# Side-chain changes in a nanobody designed against a Bacteroidales nucleotidyltransferase domain

The starting design was a 120-residue nanobody set against a largely helical surface of a nucleotidyltransferase domain-containing protein from Bacteroidales. All structures and outcomes described here were computed from models of the interface, and none was measured.

Target sequence: MRHQQVINQIRQLLKRVVPEAEVILYGSQARGDAQNESDIDLLILINDKVLTPEYEHTIIRALYELEVASGVIISPIIMSHQQWNNRPFHTPFSINIMNEGVIL

Starting nanobody: EVQLAESGGGLVEPGGSLRLSCAASGRISNIYEYGWGRQAPGKQRELVATIDSDGRARYVDSVKGRFTISRDNAKNTVYLQMNSLKPEDTAVYYCNALWRTPDGRYRVSWGQGTQVTVSS

The predicted pose of the binder on its target:
């Protein structure tokens, strides 16, 4: 798989930076139909009590450095579990996560 | 979208100086950080300098003291001043920007690159 090495690096990186986060791969990488230029789409769920703008920036900067080094586009969304649970169930985003998300 | 356009590359002798510019357009209000990366032939791309919205700059060790990143918010332009250039600085230099899409994703946009060659 073309991007599997980078996905493994993401798993290892996020276990160091945000060990408590639930990290969900979705989109074409999760479905198994990714093309050469496909993004790695991530939903990163964090405890409501610890998610701050500063903490979010730390996570985003770590992934930014990995994208630069790997040349693979990494597109994270970061939210709390409460924010995720309160989202409308029927949006395309929510449906994609529910149908095809893979916990890393 | 965020679009980036680099300029200022060229041929320079060892010990010389060069200033790169990068003009940003599009969703520039959503930009968290600008950076400069470089890629030498046959090598991995590396991030060499970044500057955040507070103006805090960070550098890799190989360029500290020689390169300075700065930004002009009025012109939506970021600069890389490169002094004391060495042959190992020869690379294509890429401007990049970390920004957030309307749907909440974080993305990095890249320019097309500008060639810097340090040679006698």
């Amino acid at each position: 798989m073309r991007h599997q090495q980078v996905i493994n690096q993401i798993r290892q990186l996020l276990k160091r930076v945000v060990p408590e986060a639930e990290v969900i791969l979705y989109g074409s990488q999760a479905r198994g139909d990714a093309q050469n230029e496909s993004d790695i789409d991530l939903l990163i769920l964090i405890n409501d009590k610890v998610l701050t703008p500063e903490y979010e920036h730390t996570i985003i900067r770590a992934l930014y450095e990995l994208e630069v080094a790997s040349g693979v586009i990494i597109s994270p969304i970061i939210m709390s579990h409460q924010q995720w649970n309160n989202r409308p169930f029927h949006t395309p985003f929510s449906i994609n996560i529910m149908n095809e998300g893979v916990i890393l | 979208e965020v679009q980036l356009a680099e300029s200022g590359g060229g041929l320079v002798e060892p010990g010389g100086s060069l200033r790169l510019s990068c003009a940003a357009s599009g969703r520039i209000s959503n930009i968290y950080e600008y950076g400069w990366g470089r890629q030498a032939p046959g090598k991995q791309r590396e991030l060499v300098a970044t500057i955040d919205s507070d103006g805090r700059a960070r550098y890799v060790d190989s360029v500290k003291g020689r390169f300075t990143i700065s930004r002009d918010n009025a012109k939506n332009t970021v600069y890389l001043q490169m002094n004391s250039l060495k042959p190992e600085d020869t690379a294509v230099y890429y401007c990049n920007a970390l920004w957030r899409t309307p749907d909440g994703r974080y993305r990095v946009s890249w320019g097309q690159g500008t060639q810097v060659t340090v040679s006698s």

Residues are numbered sequentially along each chain, without an antibody scheme. The nanobody's CDR3 reached from the target's helical Glu56, Ile60 and Tyr64 to its Ser75–Ile77 strand and loop residue Asp39. CDR1 and CDR2 met target Arg61, while framework residues Arg45, Leu47 and Trp110 rested against target Val68. Each candidate was built from, and compared with, the best design so far, called the reference.

## Arg58 to Tyr and Val108 to Ile

These changes were predicted to diminish binding. In CDR2, Tyr58 still lay against target Arg61, without arginine's like charge. In CDR3, Ile108 kept valine's contacts with target Tyr64 and Glu67, and binder Tyr32 gained one with target His57. These contacts did not explain the decline.

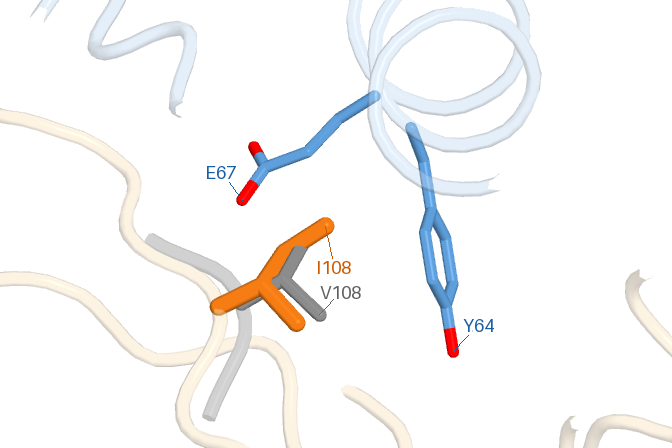
Val108 to Ile beside target Tyr64 and Glu67, with the old side chain gray, the new one orange and target residues blue. Dashes in these pictures mark polar contacts in a single prediction; the discussion ignores those that don't recur across predictions.

## Arg105 to Phe and Tyr106 to Met

This candidate was a far poorer predicted binder and could not be placed reliably on the target. In the reference's CDR3, Arg105 touched target Ile77. Tyr106 hydrogen-bonded to target Glu56, lay against Ile60 and Pro76, and made a backbone hydrogen bond with that proline. Methionine lacks both ring and hydroxyl, a plausible cost, although Phe105 may have contributed.

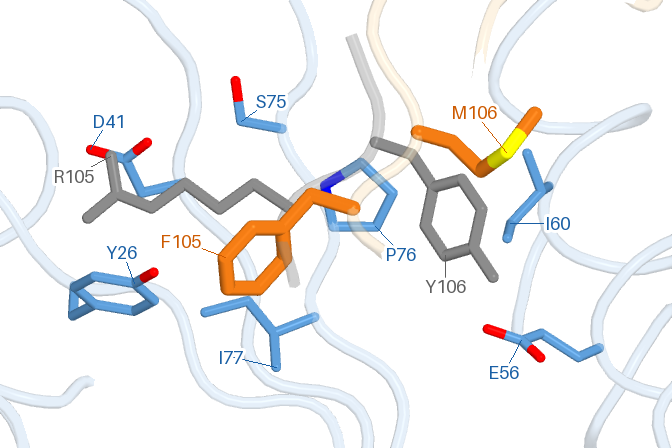
Tyr106 to Met and Arg105 to Phe, with target Glu56, Ile60, Pro76 and Ile77.

## Tyr34 to Phe and Tyr106 to Lys

The pair was predicted to be very harmful, leaving no dependable binding pose. Tyr34, in CDR1, had only grazed target Tyr64. Lys106 could in principle pair with target Glu56, but a flexible, charged chain probably covers target Ile60 and Pro76 less well than a ring.

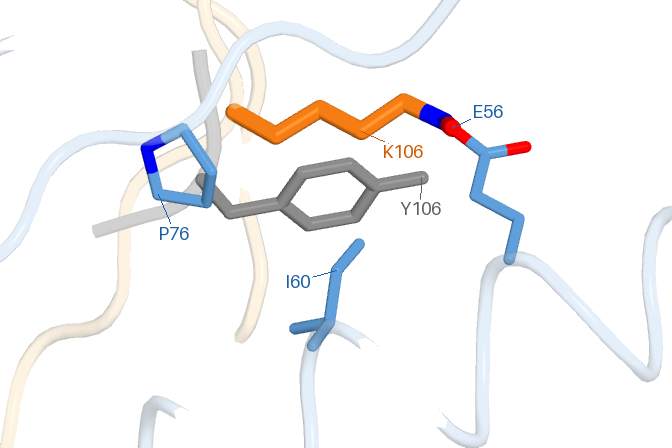
Tyr106 to Lys, with target Glu56, Ile60 and Pro76.

## Tyr106 to Ile and Arg107 to Asn

A poorer predicted binder resulted. Ile106 retained the packing on target Ile60 and Pro76 and the backbone hydrogen bond, but lost target Glu56, which instead formed a salt bridge with binder Arg100. Neighbouring Arg107 had made a salt bridge with target Asp39 and a hydrogen bond with Ser75, whereas the shorter, neutral asparagine only brushed the serine. The lost polar contacts probably outweighed the new one.

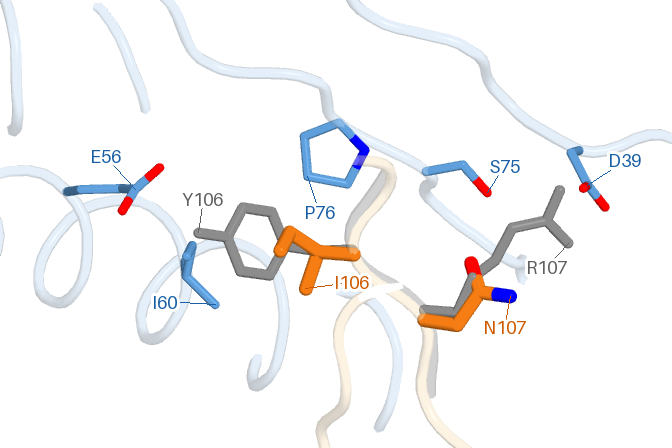
Tyr106 to Ile and Arg107 to Asn, with target Asp39, Glu56, Ile60, Ser75 and Pro76.

## Thr50 to Ser and Leu98 to Tyr

Together these changes were predicted to be harmful. Thr50, in CDR2, had hydrogen-bonded to target Arg61 and leaned on Tyr64, but serine lost the bond and hardly reached the ring. In CDR3, Tyr98 met target Ile60 and Tyr64 as leucine had, and binder Tyr32 gained contact with target His57. Threonine's methyl group may have both supplied packing and oriented its hydroxyl.

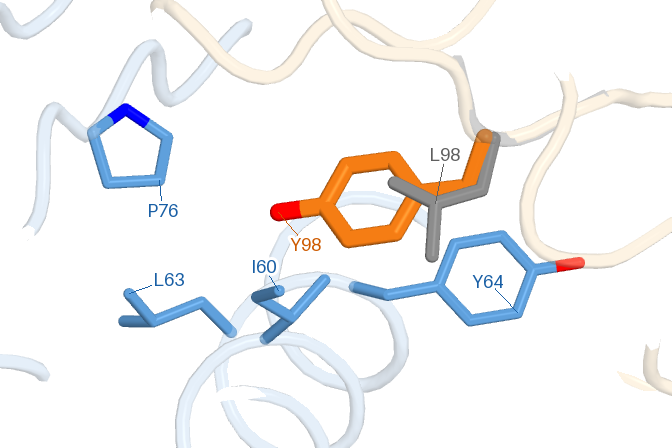
Leu98 to Tyr, with target Ile60, Leu63, Tyr64 and Pro76.

## Arg107 to Lys and Val108 to Ile

This combination was predicted to be harmless, with no clear gain, and the reference was retained. Lys107 preserved the salt bridge to target Asp39 and the hydrogen bond to Ser75, though not the packing on that serine. Ile108 again matched valine's contacts. Conserving charge at one position and hydrophobic branching at the other apparently sufficed.

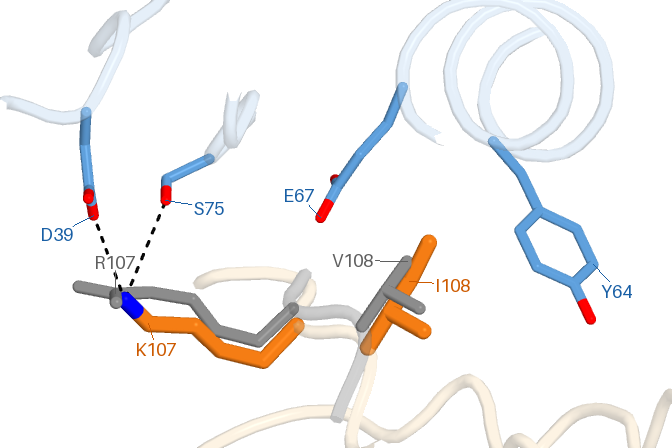
Arg107 to Lys and Val108 to Ile, with target Asp39, Tyr64, Glu67 and Ser75.

## Leu98 to Tyr and Asp103 to Ser

Binding was predicted to diminish sharply, and no convincing pose emerged. Leu98 had sat against target Ile60 and Tyr64, while Asp103, also in CDR3, scarcely met target Ile77. Since Tyr98 had been accommodated alongside Ser50, its bulk alone was an insufficient explanation. Asp103 may have helped shape the loop.

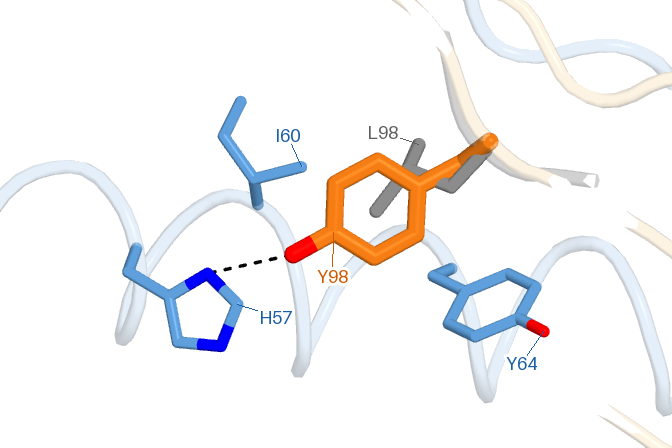
Leu98 to Tyr, with target His57, Ile60 and Tyr64.

## Thr50 to Lys and Arg58 to Ser

These CDR2 changes gave a much poorer predicted binder, whose position was uncertain. Ser58 removed one positive charge near target Arg61, but Lys50 introduced another where threonine had hydrogen-bonded to that arginine. Repulsion and crowding were plausible causes.

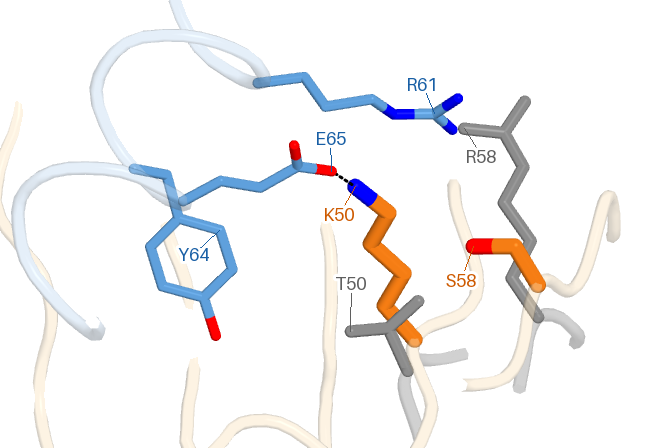
Thr50 to Lys and Arg58 to Ser, with target Arg61, Tyr64 and Glu65.

## Asp52 to Thr and Arg105 to Val

The two changes were predicted to boost binding, and both passed into a new reference. Position 52, in CDR2, had no persistent target contact before or after. Val105 kept arginine's contact with target Ile77 and added Ser75, suggesting that a compact hydrophobic group suited this strand. Framework Gln44 also gained packing and a hydrogen bond to the backbone of target Ala69, so the benefit may have been spread across the interface.

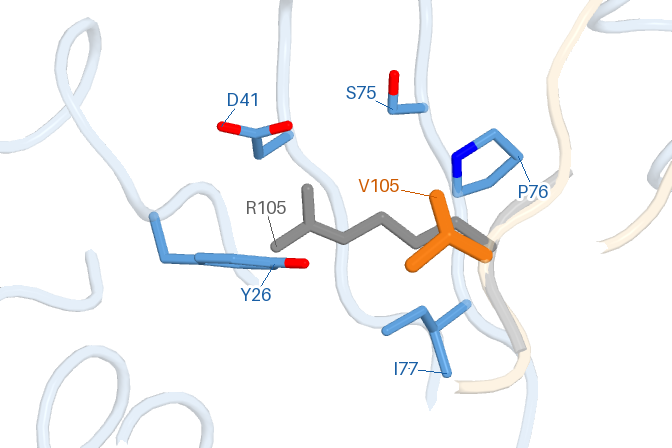
Arg105 to Val, with target Ser75, Pro76 and Ile77.

## Gly35 to Asp and Gly104 to Trp

Replacing these glycines was predicted to be severely harmful, and the model yielded no trustworthy pose. Gly35, in CDR1, had lightly touched target Tyr64, and Gly104, in CDR3, target Pro76 and Ile77. Either site may have lacked room for a side chain or needed glycine's backbone freedom.

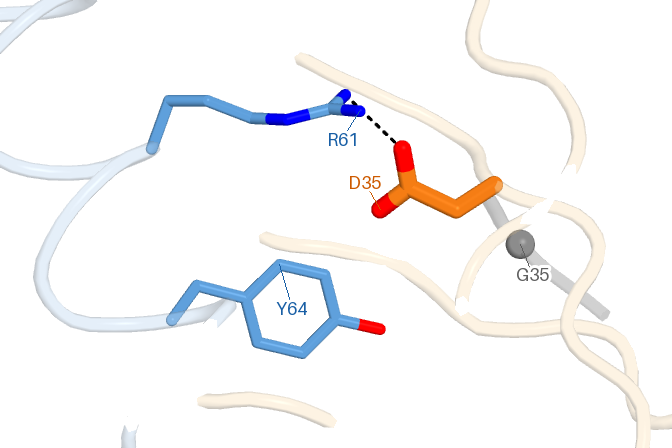
Gly35 to Asp, with target Arg61 and Tyr64.

## Asp103 to Tyr and Val108 to Tyr

The candidate was a far poorer predicted binder, with no reliable placement. Asp103 had made only marginal contact with target Ile77, whereas Val108 had fitted against target Tyr64 and Glu67. An aromatic ring may have overfilled a space that accepted isoleucine, although losing Asp103 could also have mattered.

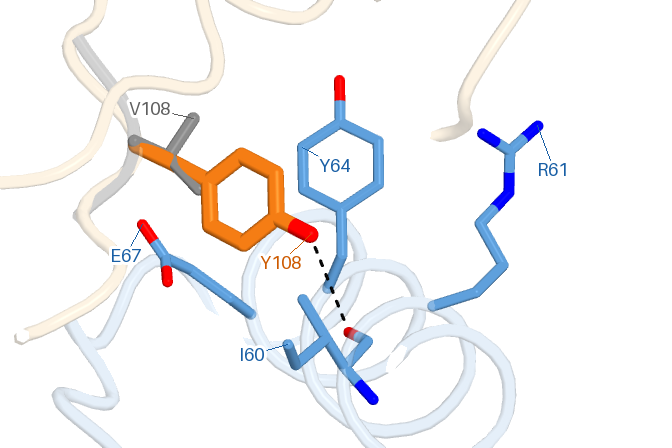
Val108 to Tyr, with target Ile60, Arg61, Tyr64 and Glu67.

## Ala57 to Leu and Arg107 to Lys

This pair produced a better predicted binder, which became the reference. Position 57, in CDR2, made no lasting target contact as either residue. In the preceding reference, Arg107 had retained only its hydrogen bond to target Ser75. Lys107 kept that bond, packed against the serine and restored the salt bridge to target Asp39. This may explain why lysine now accompanied a gain, having earlier only reproduced existing bonds, but an indirect role for Leu57 remained possible.

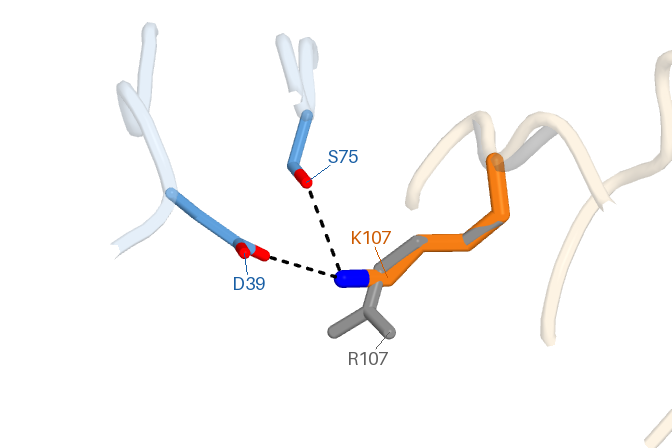
Arg107 to Lys, with target Asp39 and Ser75.

## Leu98 to Ser and Val108 to Met

These changes were predicted to diminish binding greatly. Ser98 still touched target Tyr64 but no longer reached Ile60, while Met108 kept valine's partners. Binder Glu33 and Thr50 lost their hydrogen bonds to target His57 and Arg61, respectively, although binder Tyr32 gained one to target Tyr64. A small polar residue at 98 probably left the hydrophobic patch poorly covered, unsettling nearby contacts.

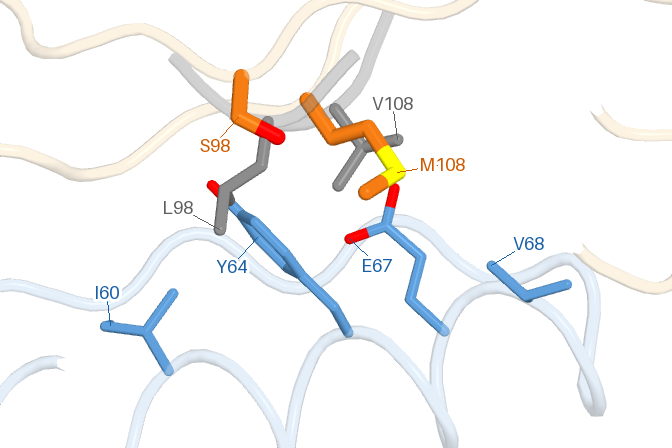
Val108 to Met and Leu98 to Ser, with target Ile60, Tyr64, Glu67 and Val68.

## Tyr34 to Gln and Asn96 to His

The result was a much poorer predicted binder. Asn96, at the base of CDR3, had both packed against and hydrogen-bonded to target Tyr64, and histidine kept only the packing. Gln34 lost tyrosine's faint contact with the same residue. The missing bond suggested that target Tyr64 needed a well-placed polar partner, though Tyr34 may also have supported the nanobody's own structure.

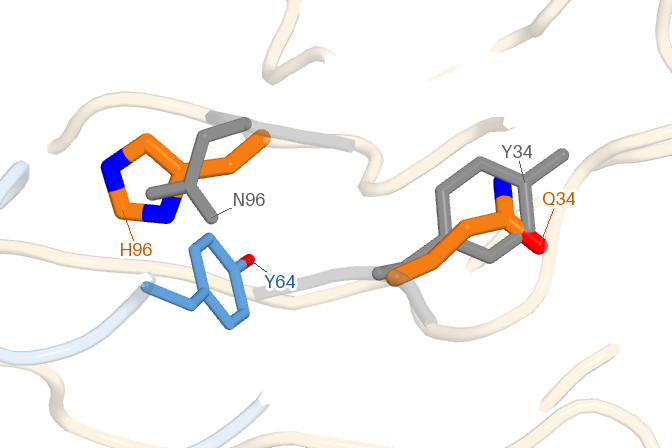
Asn96 to His and Tyr34 to Gln, with target Tyr64.

## Tyr32 to Val and Arg100 to Lys

The combination was predicted to be helpful and was adopted as the reference. In CDR3, Arg100 had only skirted target Glu56, whereas Lys100 formed a salt bridge with it. In CDR1, Val32 brushed target His57, where tyrosine had held no consistent contact. The charge pair was the likelier source of the gain, though neither change was tested alone.

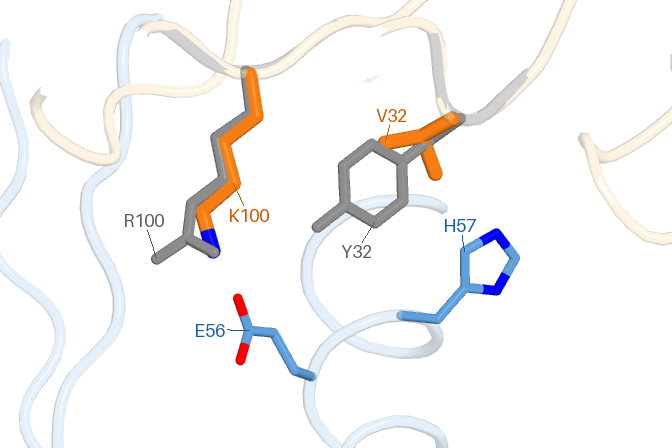
Arg100 to Lys and Tyr32 to Val, with target Glu56 and His57.

## Leu98 to Pro and Tyr106 to Arg

These changes were predicted to be strongly harmful. Pro98 kept target Tyr64 but lost Ile60. Arg106 lay against target Ile60, Tyr64 and Pro76 and retained the backbone hydrogen bond, yet despite its charge it did not engage Glu56. Binder Val105 gained contact with target Phe93, while binder Glu33 lost its hydrogen bond to target His57. Proline may also have distorted the CDR3 backbone.

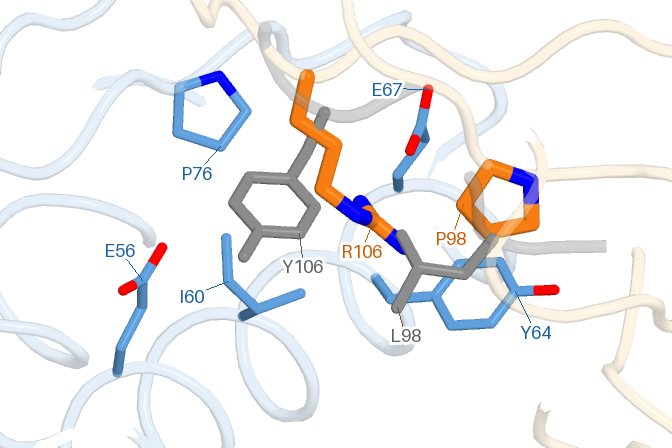
Tyr106 to Arg and Leu98 to Pro, with target Glu56, Ile60, Tyr64 and Pro76.

## Gly35 to Glu and Tyr106 to Phe

Binding was predicted to diminish steeply, with no credible pose. Phe106 kept the ring but lacked the hydroxyl needed to bond with target Glu56. Because Ile106 had held a pose without that bond, suspicion also fell on Glu35, which put a charged side chain near target Tyr64.

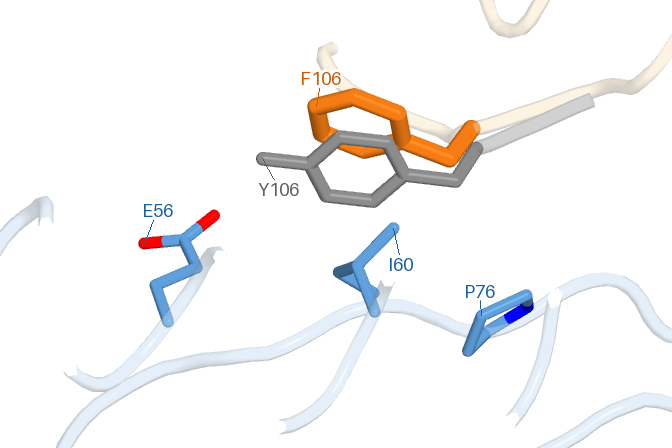
Tyr106 to Phe, laid onto the earlier design's pose, with target Glu56, Ile60 and Pro76.

## Leu98 to Val and Tyr106 to Lys

This candidate was a far poorer predicted binder and could not be positioned with confidence. Both original residues had rested on target Ile60. Shortening one and replacing the other's ring with a charged chain probably weakened their shared hydrophobic cover.

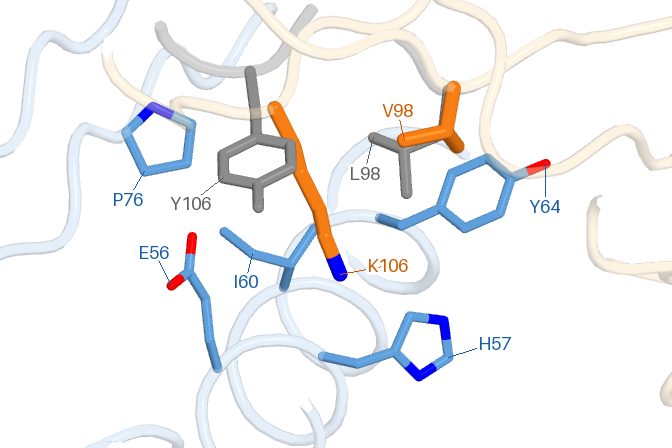
Tyr106 to Lys and Leu98 to Val, laid onto the earlier design's pose, with target Glu56, Ile60, Tyr64 and Pro76.

## The resulting design and the target's preferences

The best design carried Val32, Thr52, Leu57, Lys100, Val105 and Lys107. It was a far better predicted binder than the start, and its interface was modelled with confidence.

Final nanobody: EVQLAESGGGLVEPGGSLRLSCAASGRISNIVEYGWGRQAPGKQRELVATITSDGRLRYVDSVKGRFTISRDNAKNTVYLQMNSLKPEDTAVYYCNALWKTPDGVYKVSWGQGTQVTVSS

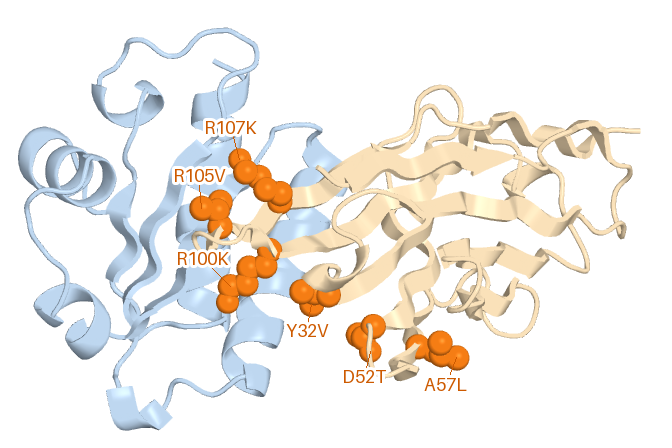
The whole final complex, with the target pale blue, the binder pale orange and side chains that differ from the start as orange spheres.

Because changes came in pairs, preferences at single positions remained inferences. The predictions favored hydrophobic cover for target Ile60, Tyr64 and Pro76, supplied by Leu98, a compact branched residue at 108 and Tyr106, whose hydroxyl also reached target Glu56. Binder Asn96 provided a hydrogen bond to target Tyr64, Glu33 and Thr50 complemented target Arg61, and the unchanged framework covered target Val68. Around this centre, the predictions favored lysines at 100 and 107, facing target Glu56 and Asp39, and valine at 105 against the target's strand.

Every candidate that replaced binder Leu98 or Tyr106 was a poorer predicted binder. The predictions also argued against acidic residues at 35, positive charge at 50, large side chains at 104 or 108, and replacing Tyr34 or Asp103, however little those two touched the target.